# Shaping a nanobody against a PqqD family protein

The target is a PqqD family protein, or possibly one domain of it, from a Gammaproteobacteria bacterium. Its site is a largely helical surface mixing hydrophobic and charged side chains.

Target: MTSITLDDKPLKNDACRMEELDDEILLYHPGNNKTLYINKSASIIWQLCTGEQTVADIISLIKDAYPAQPDDLEQDVIATLTELKDNDAVTMH

Starting nanobody: QVQLQESGGGLVQAGGSLRLSCAKSGRGYRTLGVGWFRQAPGKEREFVAAILVEADFPNYADSVKGRFTILRDKGMNTAYLQMNSLEPEDTAVYYCAAKLPRERTGELLAFWGQGTQVTVSS

This is the structural model for those sequences.
């Protein structure tokens, strides 16, 4: 099992398609024909995965733009990225 | 060298509107996020609004939700704060701030403007 580190640079899979359905967001992965249901926070994280910013950078951007975040933001971002990685929605670089 | 300059402040009656602009000058750095903050006399600077460029999902302080809108020009490095239904408690110096990619290691680059005064009269 490969752990995500703060220095990793996640890159979203541009082949995935994102669609909003009420308060849920769907990421469809055409390669494995699977759909991942994510919340708004995860969709924001996924969109920030440009391959140019580290995980630490993503945490910093979210903290600054959404200052009412809970103390466990780092844990939440890493858990979200792990789920996205496990479903091939992002790759780590 | 990157610089941020706010404009659009001024004096307005309660219930009125203003649009603030935040222009970024300088080469080579794309903007990752833009925020608006304000500081009233004798108070600490407080968060007003922010947007992350790639996510394009704005966030607002509770005190301004429904009245203020953060906007940005597509393809240009200018952000705006549309302020409607202004109240005397909105009186403050408004600052824009931007986050840019790091040059090397460390934290992302952060830049602040010099501020623009907004005064809302009763």
């Amino acid at each position: 099992m490969t752990s995500i580190t703060l220095d990793d640079k996640p890159l979203k899979n541009d082949a995935c398609r994102m669609e909003e359905l009420d308060d849920e967001i769907l990421l469809y992965h055409p390669g494995n024909n699977k759909t991942l249901y994510i919340n708004k926070s995860a969709s924001i994280i996924w969109q920030l995965c440009t391959g140019e910013q580290t995980v630490a950078d993503i945490i910093s951007l979210i903290k600054d733009a959404y200052p009412a975040q809970p103390d466990d933001l780092e844990q939440d971002v890493i858990a979200t990225l792990t789920e996205l990685k496990d479903n091939d929605a992002v790759t780590m670089h | 060298q990157v610089q941020l300059q706010e404009s659009g402040g001024g004096l307005v009656q309660a219930g009125g509107s203003l649009r603030l602009s935040c222009a970024k000058s300088g080469r080579g750095y794309r903007t990752l996020g833009v925020g608006w903050f304000r500081q009233a006399p004798g108070k600490e600077r407080e968060f007003v609004a922010a947007i992350l460029v790639e996510a394009d999902f704005p966030n607002y302080a509770d005190s301004v939700k429904g009245r203020f809108t953060i906007l940005r020009d597509k393809g240009m490095n200018t952000a705006y704060l549309q302020m409607n239904s202004l109240e005397p408690e909105d009186t403050a110096v408004y600052y824009c701030a931007a986050k840019l990619p790091r040059e090397r290691t460390g934290e992302l680059l952060a830049f602040w403007g010099q501020g623009t005064q907004v005064t809302v009269s009763s």

Residues are numbered sequentially along each chain, not by an antibody scheme. All structures are computer predictions, and all outcomes come from scoring their interfaces rather than from measurement. Each step modifies the working design, the best one so far.

## Step 1: Tyrosine in place of Leu52

The binder's Leu52, in CDR2, rests against target Leu48, Leu61, Ile62, Ala65 and Tyr66. What does tyrosine do here?

Prediction: The substitution is strongly deleterious, and leucine stays. No reliable complex emerges, perhaps because a bulky, polar-tipped ring fits this hydrophobic patch poorly.

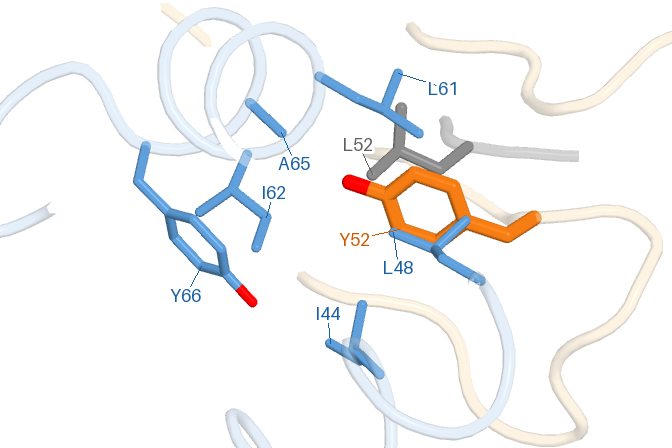
Tyrosine (orange) in place of Leu52 (gray), with target residues in blue, including Leu48, Leu61 and Ala65. Each close-up shows one of several predicted models, with close polar atoms joined by dashes; the description keeps to bonds found in a majority of the models.

## Step 2: Glycine in place of Leu52

What if glycine replaces the binder's Leu52 on that same patch?

Prediction: This variant is far inferior by the score and is dropped. It cannot be placed with confidence, plausibly because glycine has no side chain to cover the patch.

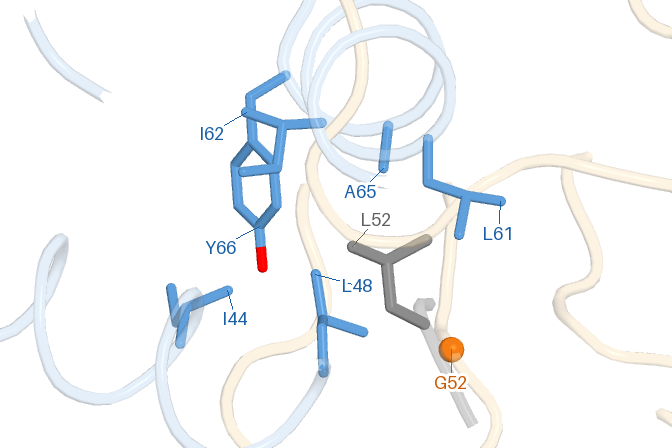
Glycine in place of Leu52, overlaid on the earlier pose, with target Leu48, Leu61 and Ala65.

## Step 3: Arginine in place of Pro101

The binder's Pro101, in CDR3, makes no consistent contact with the target. How does arginine compare?

Prediction: The effect is positive, and Arg101 enters the working design. It forms a salt bridge with target Asp57, while binder Leu32, Leu52 and Leu108 lose touch with target Gln53, Ile62 and Leu61, respectively. The gain may reflect a longer side chain or release from proline's rigidity, rather than charge itself.

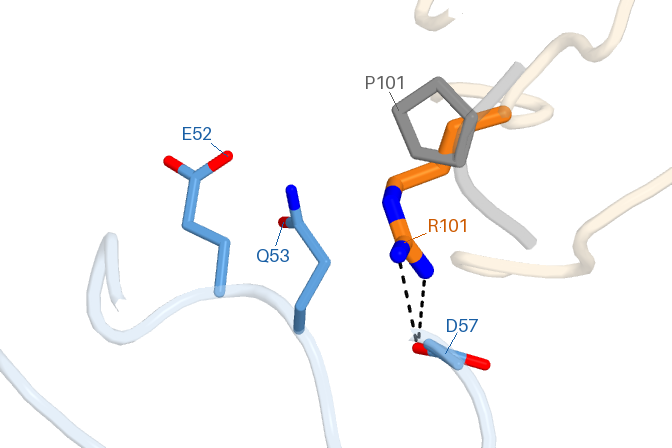
Arginine in place of Pro101, with target Glu52, Gln53 and Asp57.

## Step 4: Phenylalanine in place of Leu52

The binder's Leu52 now touches target Leu48, Leu61 and Ala65. How does phenylalanine fare?

Prediction: The effect is strongly negative, so leucine remains. The ring keeps those partners and adds target Ile44, but neighbouring contacts shift, and binder Phe57 loses its backbone hydrogen bond to target Tyr66. The extra bulk probably displaces CDR2.

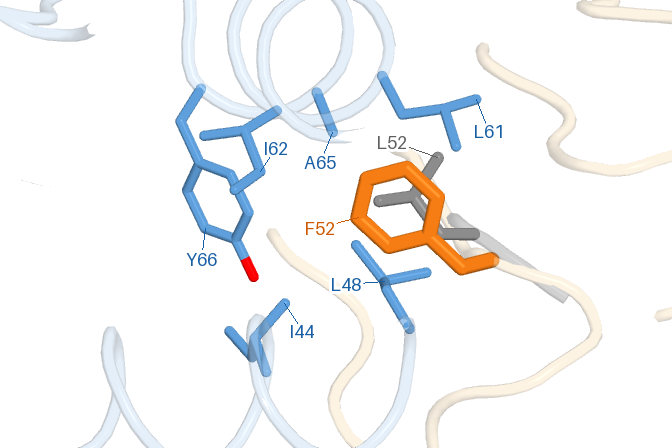
Phenylalanine in place of Leu52, with target Ile44, Leu48, Leu61 and Ala65.

## Step 5: Arginine in place of Lys99

In CDR3, the binder's Lys99 hydrogen-bonds to target Ser60, lies against Leu61 and forms a salt bridge with Asp64. What follows from arginine?

Prediction: The substitution is neutral and is not adopted. Arginine loses the hydrogen bond but keeps the salt bridge and the contact with target Leu61, which may be enough.

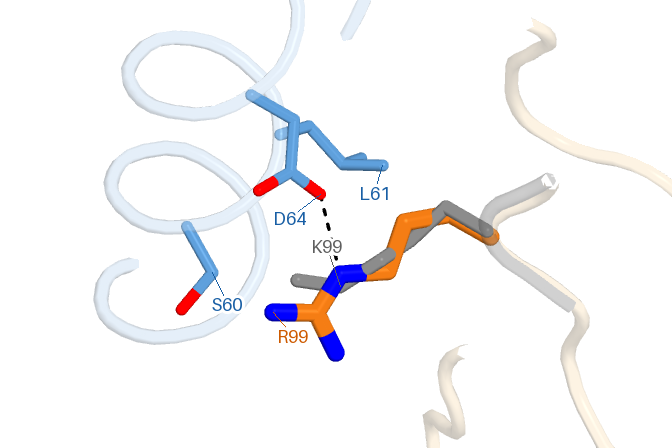
Arginine in place of Lys99, with target Ser60, Leu61 and Asp64.

## Step 6: Histidine in place of Glu54, methionine in place of Asn59

In CDR2, binder Glu54 touches target Thr50, while binder Asn59 hydrogen-bonds to the backbone of target Ala65 and meets Tyr66. What do histidine and methionine do together?

Prediction: By the score, the pair is far inferior, and neither is kept. Histidine still touches target Thr50; methionine meets target Lys40 and Tyr66 without the hydrogen bond. That loss may matter, though the two effects cannot be separated.

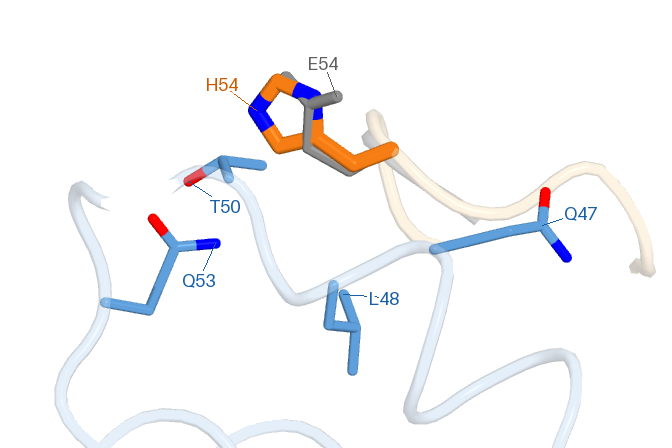
Histidine in place of Glu54, with target Gln47, Leu48, Thr50 and Gln53.

## Step 7: Proline in place of Ala55, alanine in place of Lys99

Binder Ala55, in CDR2, touches target Ile44, and binder Lys99 engages target Ser60, Leu61 and Asp64. What happens with proline and alanine, respectively?

Prediction: The combination is strongly deleterious and is discarded. No dependable arrangement is found. Proline may distort CDR2, alanine may forfeit a useful salt bridge, or both.

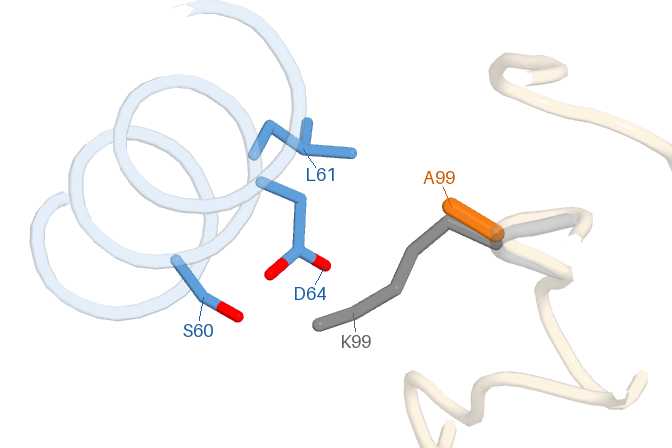
Alanine in place of Lys99, overlaid on the earlier pose, with target Ser60, Leu61 and Asp64.

## Step 8: Threonine in place of Glu54

The binder's Glu54 lies against target Thr50. What is the effect of threonine?

Prediction: It is negative, so glutamate stays. Threonine only grazes target Gln47, Leu48 and Thr50, suggesting that it is too short to sit snugly here.

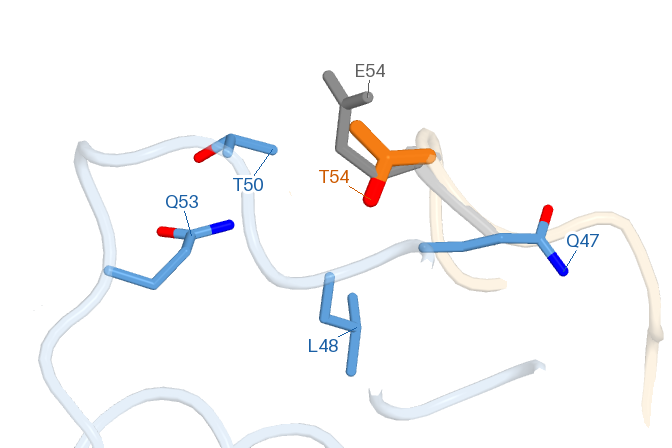
Threonine in place of Glu54, with target Gln47, Leu48, Thr50 and Gln53.

## Step 9: Aspartate in place of Phe57

The binder's Phe57, in CDR2, contacts target Lys40, Ile44 and Tyr66, with a backbone hydrogen bond to the last. How does aspartate compare?

Prediction: Aspartate is superior by the score and joins the working design. It keeps the backbone bond, adds another hydrogen bond to target Tyr66 and forms a salt bridge with target Lys40. These polar pairings apparently outweigh the ring's lost packing.

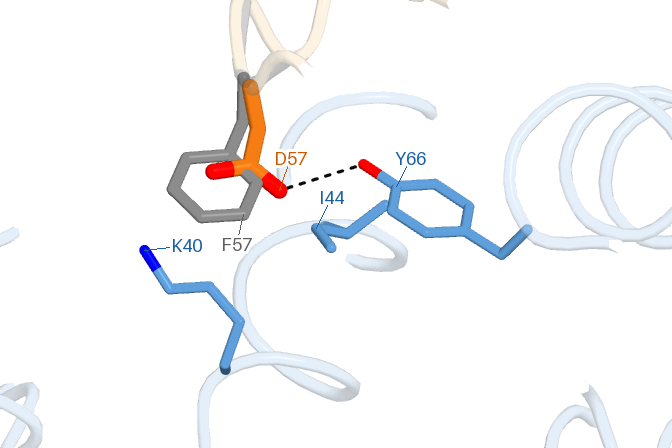
Aspartate in place of Phe57, with target Lys40, Ile44 and Tyr66.

## Step 10: Lysine in place of Arg101

The binder's Arg101 now has a hydrogen bond to target Gln53 and a salt bridge with target Asp57. What does lysine change?

Prediction: The score is essentially unchanged, and arginine stays. Lysine hydrogen-bonds to target Gln53 and the backbone of target Glu52, while binder Leu32 and Leu108 regain their lost contacts. The salt bridge seems replaceable.

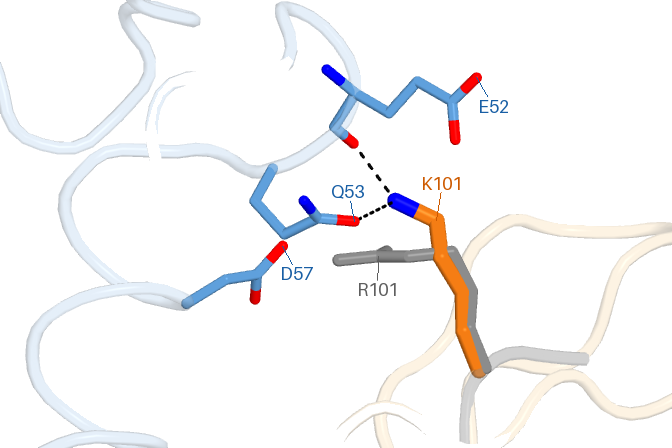
Lysine in place of Arg101, with target Glu52, Gln53 and Asp57.

## Step 11: Serine in place of Leu52

Binder Leu52 still meets target Leu48, Leu61 and Ala65. How does serine do there?

Prediction: The effect is strongly negative, and leucine is retained. The complex has no trustworthy geometry, probably because a small polar group cannot stand in for leucine against a hydrophobic surface.

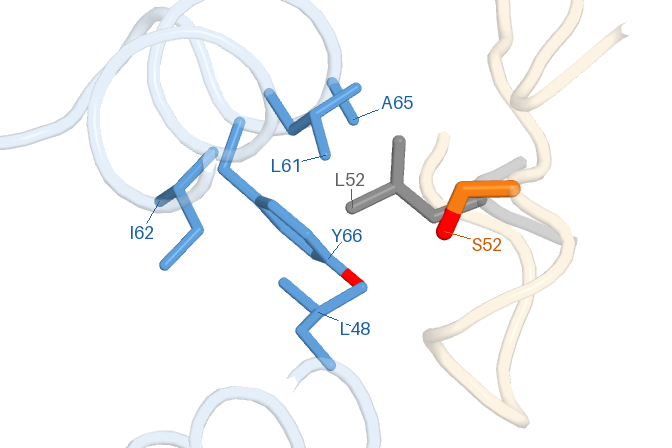
Serine in place of Leu52, overlaid on the earlier pose, with target Leu48, Leu61 and Ala65.

## Step 12: Proline in place of Asn59

Binder Asn59 hydrogen-bonds to the backbone of target Ala65 and touches Tyr66. What comes of proline?

Prediction: The variant is far inferior by the score and is set aside. Proline touches both residues but cannot donate that bond. Binder Asp57 also loses both hydrogen bonds to target Tyr66, and binder Arg101 its bond to target Gln53. New contacts from binder Ala55 and Asp56 to target Gln47 suggest that CDR2 shifts.

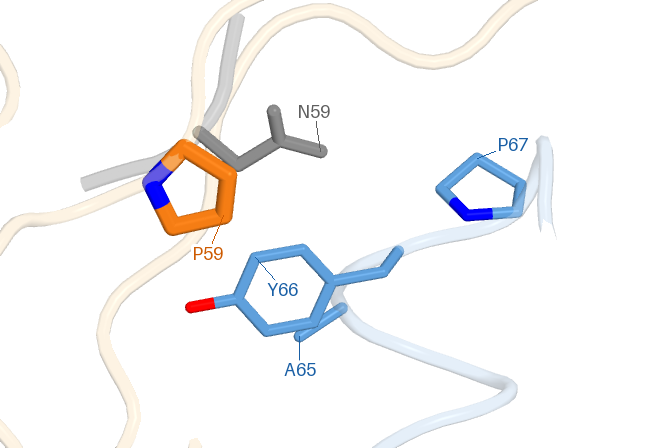
Proline in place of Asn59, with target Ala65, Tyr66 and Pro67.

## Step 13: Leucine in place of Arg101

Binder Arg101 pairs with target Gln53 and Asp57. What if it becomes leucine?

Prediction: The substitution is neutral, leaving the working design as it is. Leucine merely brushes target Glu52 and Gln53, while binder Leu32 and Leu108 again recover their contacts, which may compensate. Positive charge appears optional here.

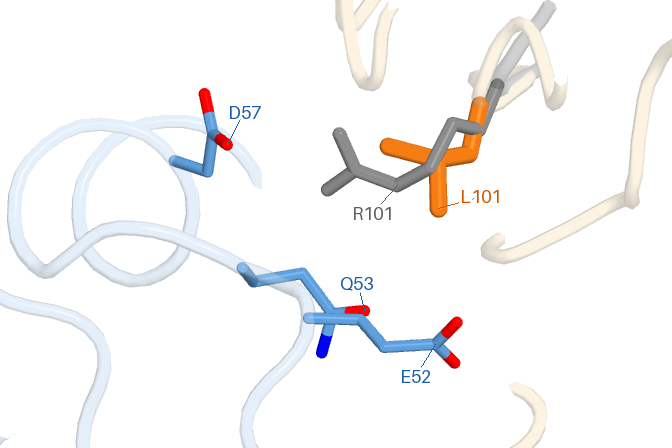
Leucine in place of Arg101, with target Glu52, Gln53 and Asp57.

## Step 14: Phenylalanine in place of Leu52, glutamate in place of Arg101

Binder Leu52 covers target Leu48, Leu61 and Ala65, and binder Arg101 engages target Gln53 and Asp57. How do phenylalanine and glutamate fare together?

Prediction: They are strongly deleterious and are dropped. No convincing complex results. Step 4 suggests that phenylalanine could account for this alone, so repulsion between glutamate and the target's nearby acidic residues remains only a possibility.

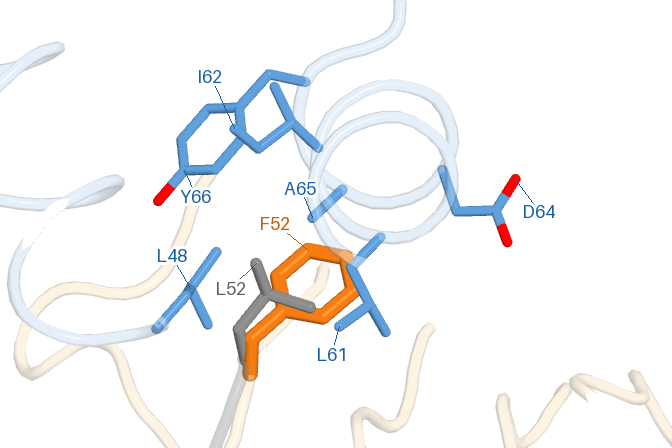
Phenylalanine in place of Leu52, overlaid on the earlier pose, with target Leu48, Leu61 and Ala65.

## Step 15: Methionine in place of Ala50, tryptophan in place of Arg101

Binder Ala50, in CDR2, touches target Ala65, while binder Arg101 meets target Gln53 and Asp57. What results from methionine and tryptophan?

Prediction: The pair is beneficial, and both enter the working design. Methionine spans target Asp64 and Ala65, tryptophan lies against target Glu52 and Gln53, and binder Leu32 and Leu108 regain their contacts. Broader packing may outweigh a new like-charge approach between binder Glu103 and target Glu52, but neither substitution can be credited alone.

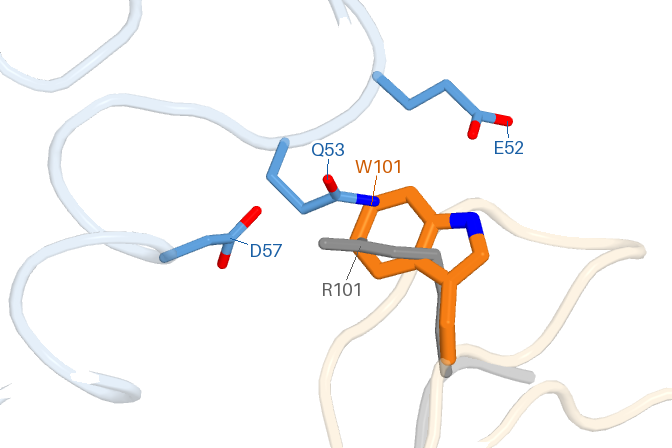
Tryptophan in place of Arg101, with target Glu52, Gln53 and Asp57.

## Step 16: Isoleucine in place of Leu52

Binder Leu52 sits on target Leu48, Leu61 and Ala65. How does its isomer, isoleucine, compare?

Prediction: It is inferior by the score, so leucine stays. Isoleucine adds target Ile62 and Tyr66 to those partners, and binder Glu54 gains a salt bridge with target Lys12, while binder Leu108 leaves target Leu61. These contacts do not readily explain the decline.

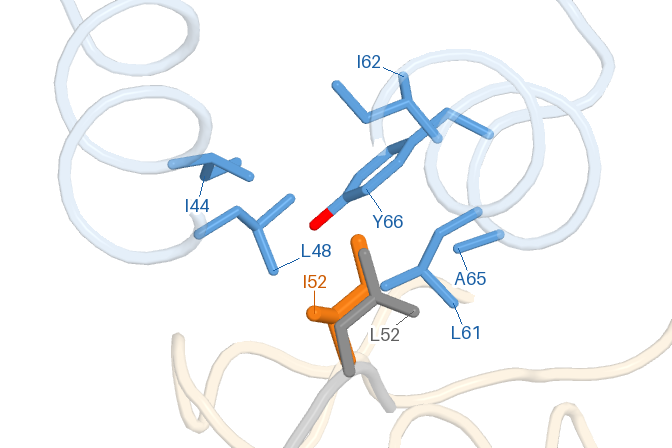
Isoleucine in place of Leu52, with target Leu48, Leu61, Ile62, Ala65 and Tyr66.

## What the target wants from a binder

The best design, from step 15, has methionine in place of Ala50, aspartate in place of Phe57 and tryptophan in place of Pro101. It is far superior to the start by the score, and its interface is predicted with confidence.

Final nanobody: QVQLQESGGGLVQAGGSLRLSCAKSGRGYRTLGVGWFRQAPGKEREFVAMILVEADDPNYADSVKGRFTILRDKGMNTAYLQMNSLEPEDTAVYYCAAKLWRERTGELLAFWGQGTQVTVSS

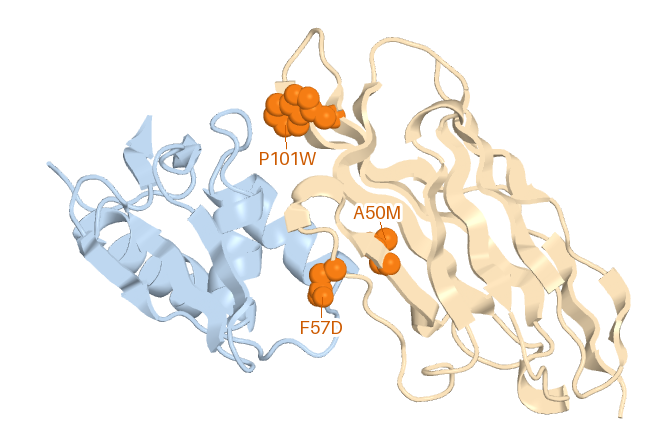
The final complex, with the target pale blue, the binder pale orange and side chains that differ from the start as orange spheres.

The predictions favor leucine at binder position 52, covering target Leu48, Leu61 and Ala65, with polar partners around it. These are aspartate at binder 57 for target Lys40 and Tyr66, asparagine at binder 59 for the backbone of target Ala65, and lysine or arginine at binder 99 for target Asp64. Binder position 101 is more permissive: arginine, lysine and leucine score alike, and tryptophan is favored together with methionine at 50.

In the binder, the predictions argue against aromatic or very small residues at 52 and proline at 59. Less strongly, they disfavor isoleucine at 52, threonine for glutamate at 54, and proline at 101.